# Designing a minibinder against EspC

EspC is an excreted virulence factor associated with type VII (ESX) secretion. The site considered here spans two of its helices and the loop between them.

Target sequence: MGDYFRVEVDDLDRLLQQLKQSQEDLRSALNSMRDTGPKTTGSKTLDHACDEFHDSWDDAIKKIADGTAQLEEGLKATRKGYAETEDAIRDAFKGASA

The starting design is a helical minibinder of 67 residues: MKERLKFYLKNLAIHKKDADRLGMSGGPIDSFKRLRDAVRAEIEKLAAEEPNDPLVKELQRMIAALH

Predicted starting complex, target first:
Amino acid sequence: MGDYFRVEVDDLDRLLQQLKQSQEDLRSALNSMRDTGPKTTGSKTLDHACDEFHDSWDDAIKKIADGTAQLEEGLKATRKGYAETEDAIRDAFKGASA
Amino acid sequence: MKERLKFYLKNLAIHKKDADRLGMSGGPIDSFKRLRDAVRAEIEKLAAEEPNDPLVKELQRMIAALH
């Protein structure tokens, strides 16, 4: 039972790290794209496509950040509950002995 | 234009890699495709005007690798 729980928590932690890395990579790339060169390329079609891309991916990165935060909080609460359950069992045995 | 397109292609490649890794769909993928297609159209214009320009040839290779 504990080994299965520990394995699933480790898998979720790996996903969390992957999400954090993706968030950092995407945010850095998106910011550098906006900061490069003149504000317009001279092509309305290209400028519009670039603005749509930036707005859409900025929103997506925020959703990834929100999902990552939710996963991180859920994982933290799960770890706390698991540790508290084991401590409660251990304390119950100690109380019976005392 | 040419340097700007090169930079756009580098950033699109990063976004494509992470989108594939995360299994993304919907709006972000649609916006990626639209920007990719707009970049491809500009490269085609440059290739028609300056077919022997080494930077234009590089842009053609980069867009082909992106899909």

All structures and outcomes here are predictions, with no measured affinity behind them. Each candidate is compared with its parent, the best design up to that point. Target residues are labelled as such, and all others belong to the binder.

## The target loop and the second helix

The first candidate combines R4Q, L35A and E42V, and it underperforms badly in silico. In the parent, R4 on helix 1 hydrogen bonds to the backbone of target T36 and P38. On helix 2, L35 lies against target A49, C50 and F53, and E42 hydrogen bonds to target S43. The candidate has no reliable pose. Shrinking L35 could leave a hydrophobic gap, but the three edits cannot be separated.

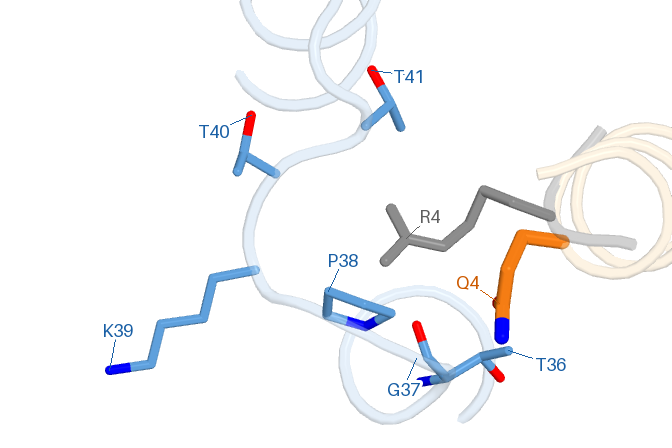
R4Q, laid onto the parent's pose beside target residues T36 to T41, with the old side chain in gray, the new one in orange and the target's residues in blue. In every panel, a dashed line is a polar contact in that particular model; the description keeps to bonds found in a majority of the models.

With Y8F, S31T and L35R, the design again underperforms by a wide margin, and its placement is uncertain. The parent's Y8 rests on target M33, L46 and C50, while S31 touches target F53 and hydrogen bonds to target W57. The first two edits are chemically modest, whereas L35R brings a charge to a nonpolar patch, making it the likeliest culprit. The starting design remains the parent.

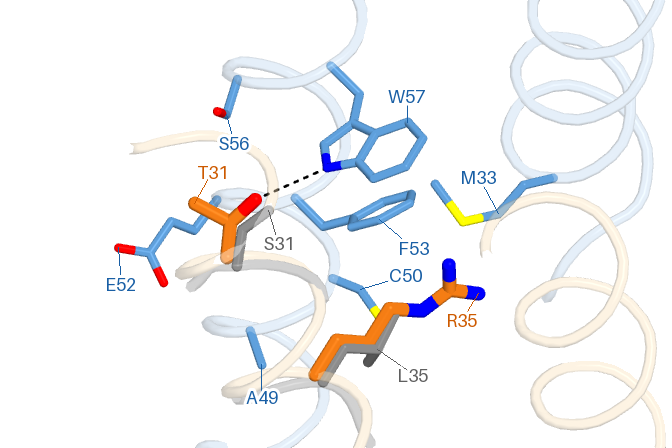
L35R and S31T near target A49, C50, F53 and W57.

## Helix 1 along the hydrophobic face

Y8L, N11Y and H15F together outperform the parent in silico and are carried forward. F15 occupies the same pocket as the histidine, formed by target L26, A29, L30, F53 and W57, and a nonpolar ring plausibly suits that lining better. Y11 covers target A29, S32 and M33, though without the asparagine's hydrogen bond to S32. L8 keeps target L46 and C50 but gives up M33. Elsewhere, hydrogen bonds to target P38 and S56 disappear. Better hydrophobic packing may outweigh those losses, but no single edit can claim the gain.

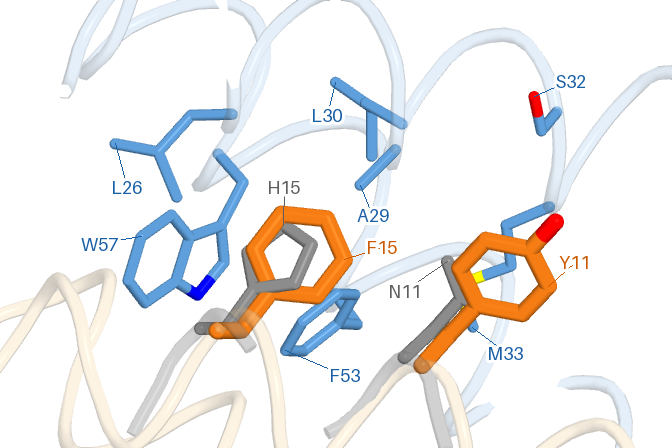
H15F and N11Y among target L26, A29, L30, S32, M33, F53 and W57.

R4I, tried alone, outperforms this parent and is kept. By now the arginine only leans on target T41, whereas isoleucine packs against both P38 and T41 in the target loop. A compact, nonpolar side chain seems to fit the proline ring better than a long, charged one. Y11 also gains a hydrogen bond to target S32, while A38 loses touch with target L46.

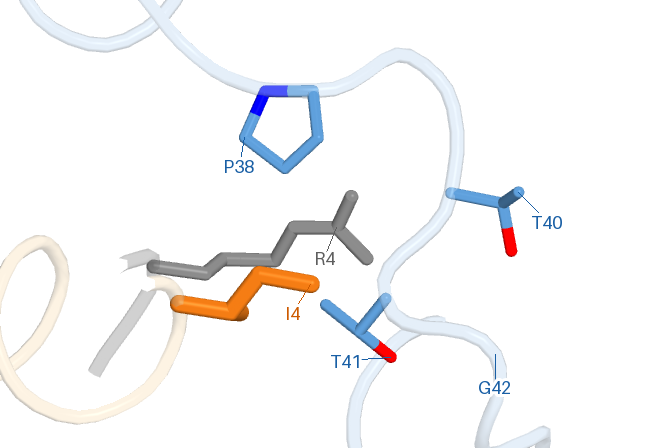
R4I beside target P38, T40 and T41.

The pair D18M and G27D outperforms in silico, and the candidate becomes the parent. D18, on helix 1, touches target L26 and in the starting design sits close to the like-charged target D25. M18 packs against both, with no negative charge to repel D25. Position 27, on helix 2, only grazes target S56 before and after. The contacts therefore point to D18M, although it is not tested alone.

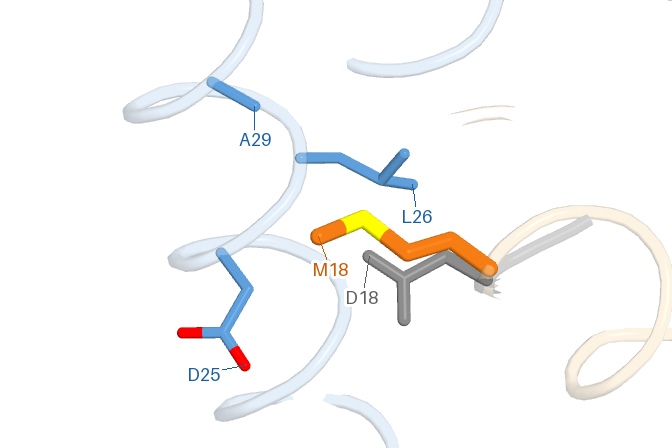
D18M next to target D25, L26 and A29.

## The edges and the center of the interface

E49P performs on a par with the parent and is not kept. Neither side chain at this helix 2 position makes lasting contact with EspC. Proline can disrupt a helix, but no cost shows here. Around target L46, packing shifts from M1 and E42 to L8.

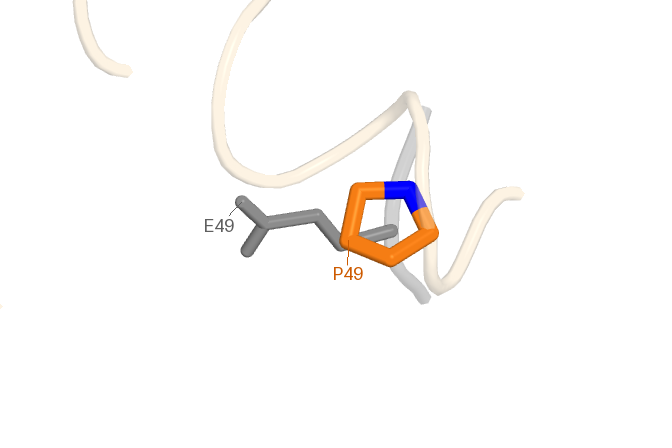
E49P, with no target residue close enough to be drawn.

A candidate carrying I4V and L12D heavily underperforms in silico. No dependable pose emerges, so only the old contacts are known: I4 on target P38 and T41, and L12 on target F53. Valine is just a methyl group smaller than isoleucine, while aspartate would press a charge against an aromatic ring in the middle of the interface. L12D is the more probable cause, and both edits are dropped.

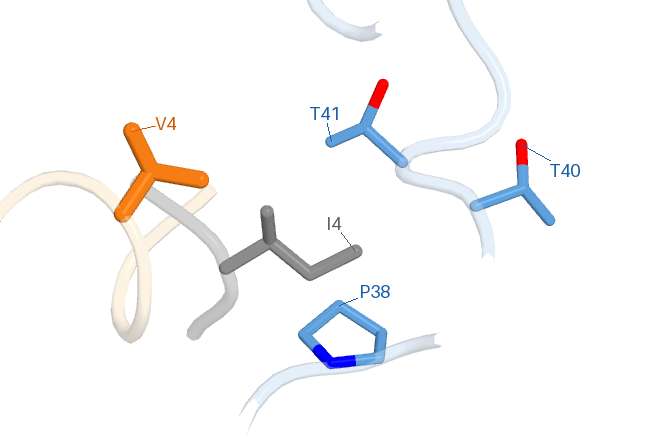
I4V, laid onto the parent's pose near target P38, T40 and T41.

L22M comes out level with the parent, which stays. On helix 1, leucine touches target S22, and the longer methionine also reaches target L26 and I64. The added contacts bring no evident benefit, perhaps because a flexible side chain pays to settle into place.

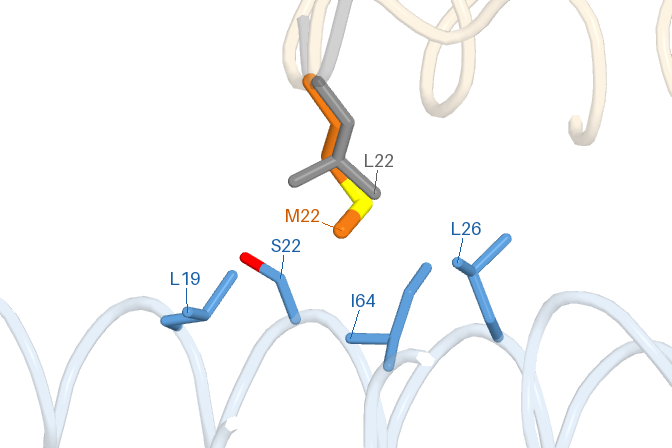
L22M near target L19, S22, L26 and I64.

## Helix 2 and the polar rim

K33I, R34K and A41E leave performance essentially unchanged and are not adopted. Positions 33 and 41 have no persistent target contact in either form. K34 preserves the salt bridge that R34 makes with target E52 and also packs against that residue, so either positive side chain appears to serve.

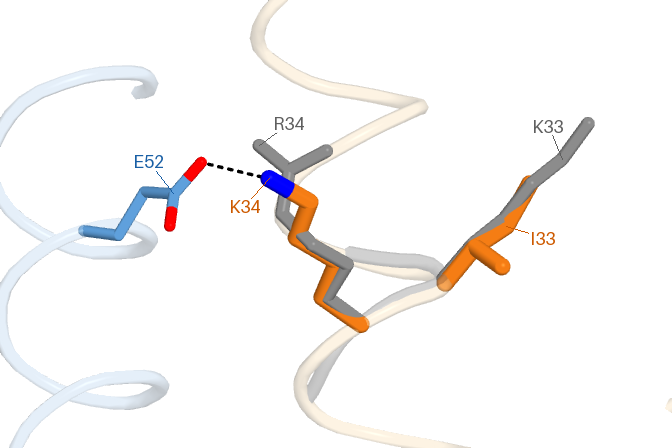
R34K and K33I, with target E52.

D27E also ties with the parent and is set aside. Aspartate only brushes target S56, whereas the longer glutamate reaches it with a hydrogen bond. Such a bond at the rim probably competes with water and adds little to predicted affinity.

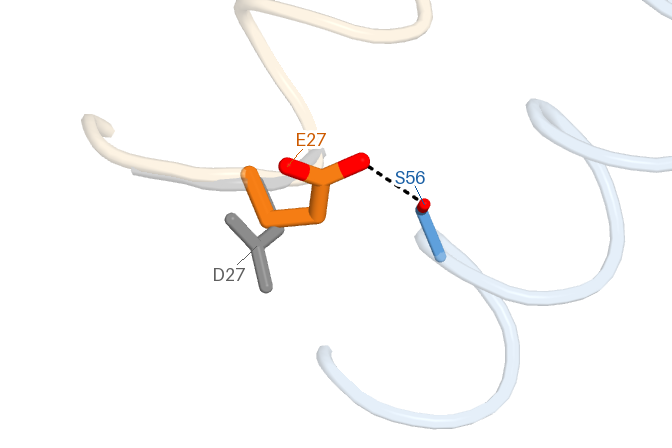
D27E beside target S56.

## Contacts around target M33 and L46

Combining L8P, Y11V and E42D makes the design underperform sharply in silico. P8 loses the leucine's contact with target C50, and proline may also distort helix 1. V11 touches target M33 and F53 but gives up the tyrosine's packing and hydrogen bond with target S32. The shorter D42 only skims target S43 and L46, where E42 lay against L46. M1 and F7 also let go of target L46 and T36, respectively. This whole end of the interface seems to loosen, with no one edit clearly responsible, and the candidate is discarded.

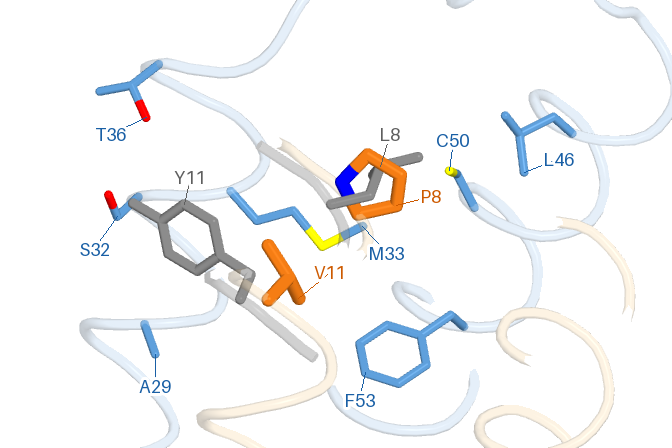
Y11V and L8P near target S32, M33, L46, C50 and F53.

E3K with A65E matches the parent without replacing it. These positions, on helices 1 and 3, stay clear of EspC, which may be why their charges matter little. L8 picks up target L46 as M1 and E42 leave it, and F7 leaves target P38.

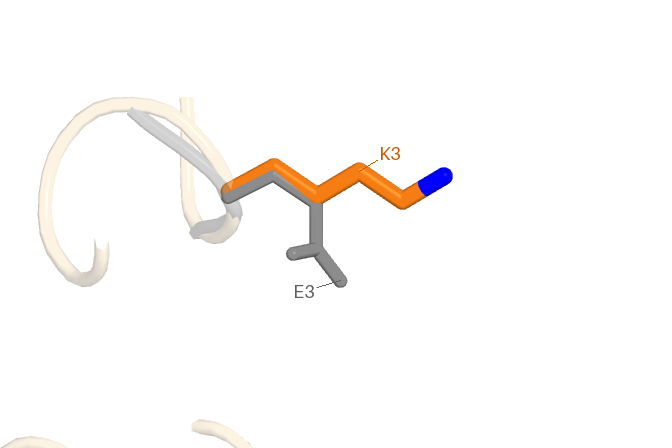
E3K, with no target residue within drawing range.

For L8I and E42H, the result is about even, so the parent is retained. I8 makes only glancing contact with target T41 and C50, where leucine packed on C50. H42 keeps target L46 and adds a hydrogen bond to target S43. The edits may offset each other, or each may matter little.

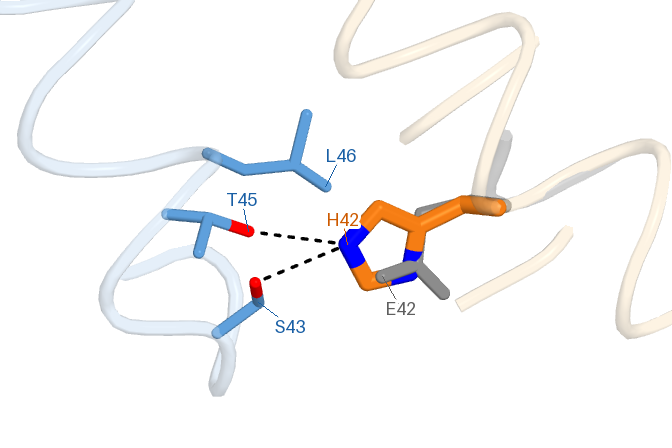
E42H beside target S43, T45 and L46.

## The surface around target L26 and W57

F15Y underperforms markedly in silico and is rejected. Tyrosine keeps the ring's contacts with target L26, A29, L30, F53 and W57 and adds hydrogen bonds to the backbone of L26 and L30. Y11 and M18 gain packing too, so the contacts alone do not explain the drop. Possibly the hydroxyl crowds a pocket that has room for histidine or phenylalanine, and sheds its water only to meet backbone groups already paired within the target helix.

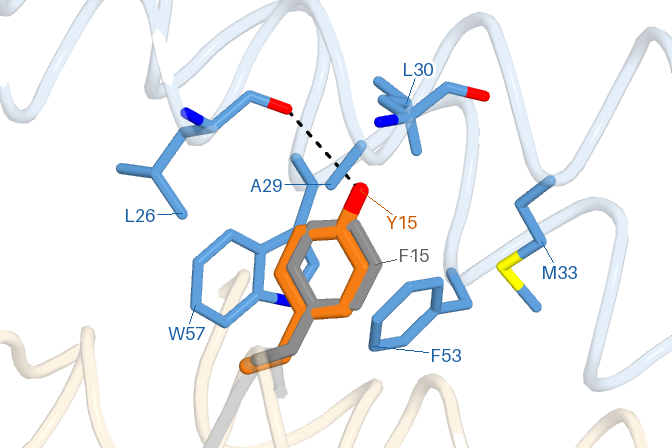
F15Y among target L26, A29, L30, M33, F53 and W57.

M24L neither outperforms nor underperforms, and the methionine stays. From the loop between helices 1 and 2, both side chains rest on target W57, suggesting that either medium-sized hydrophobic residue will do.

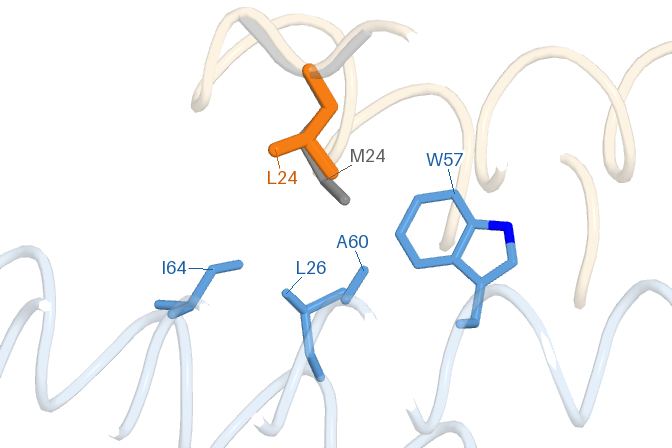
M24L near target L26, W57, A60 and I64.

D30I, F32L and R61K together perform much like the parent and are not taken up. Positions 30 and 61 do not engage the target either way. On helix 2, L32 packs against target F53 as F32 does, so this contact appears not to need an aromatic ring.

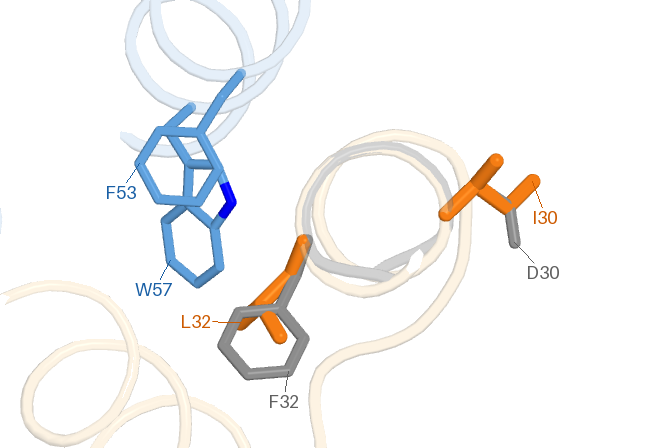
F32L and D30I, with target F53 and W57.

M18K holds even with the parent in silico and is not kept. Lysine retains the packing on target D25 and L26 and adds a salt bridge to D25. Since methionine does as well, a long side chain without negative charge may matter more here than the ion pair.

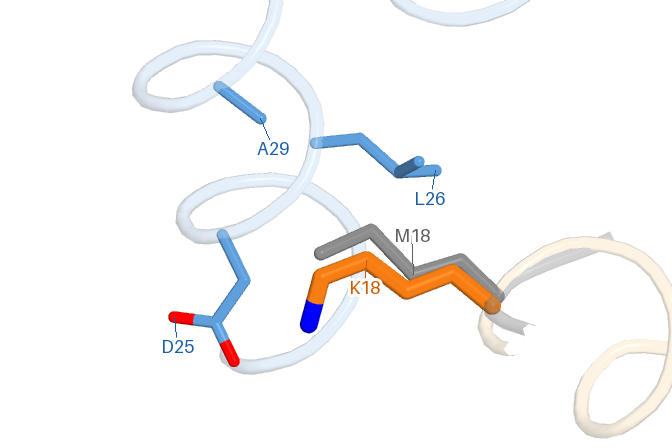
M18K next to target D25, L26 and A29.

## The resulting interface

The best design overall carries R4I, Y8L, N11Y, H15F, D18M and G27D. It far outperforms the starting design in silico, and its interface is predicted with confidence.

Final sequence: MKEILKFLLKYLAIFKKMADRLGMSGDPIDSFKRLRDAVRAEIEKLAAEEPNDPLVKELQRMIAALH

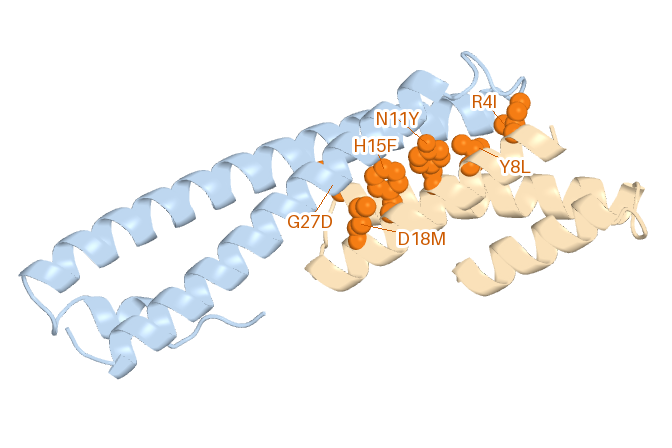
The whole final complex, with the target in pale blue, the binder in pale orange and the side chains that differ from the start as orange spheres.

## What the predictions favor

The predictions favor a hydrophobic core over target L26, L30, F53 and W57. Phenylalanine at binder position 15 fills its pocket, supported by L12 and L35 on target F53, P28 on target W57, and nonpolar residues at 24 and 32, where leucine also serves.

Around that core, they favor isoleucine at 4 against target P38 and T41, tyrosine at 11 over target S32 and M33, and leucine or isoleucine at 8 near target C50. Position 18 accepts methionine or lysine beside target D25, and position 34 accepts arginine or lysine opposite target E52.

The clearest thing to avoid is tyrosine at 15. Aspartate at 12, alanine or arginine at 35, and proline at 8 with valine at 11 also look harmful, though each appears only alongside other edits. Extra polar bonds at the rim and edits away from the target bring no clear gain in predicted binding.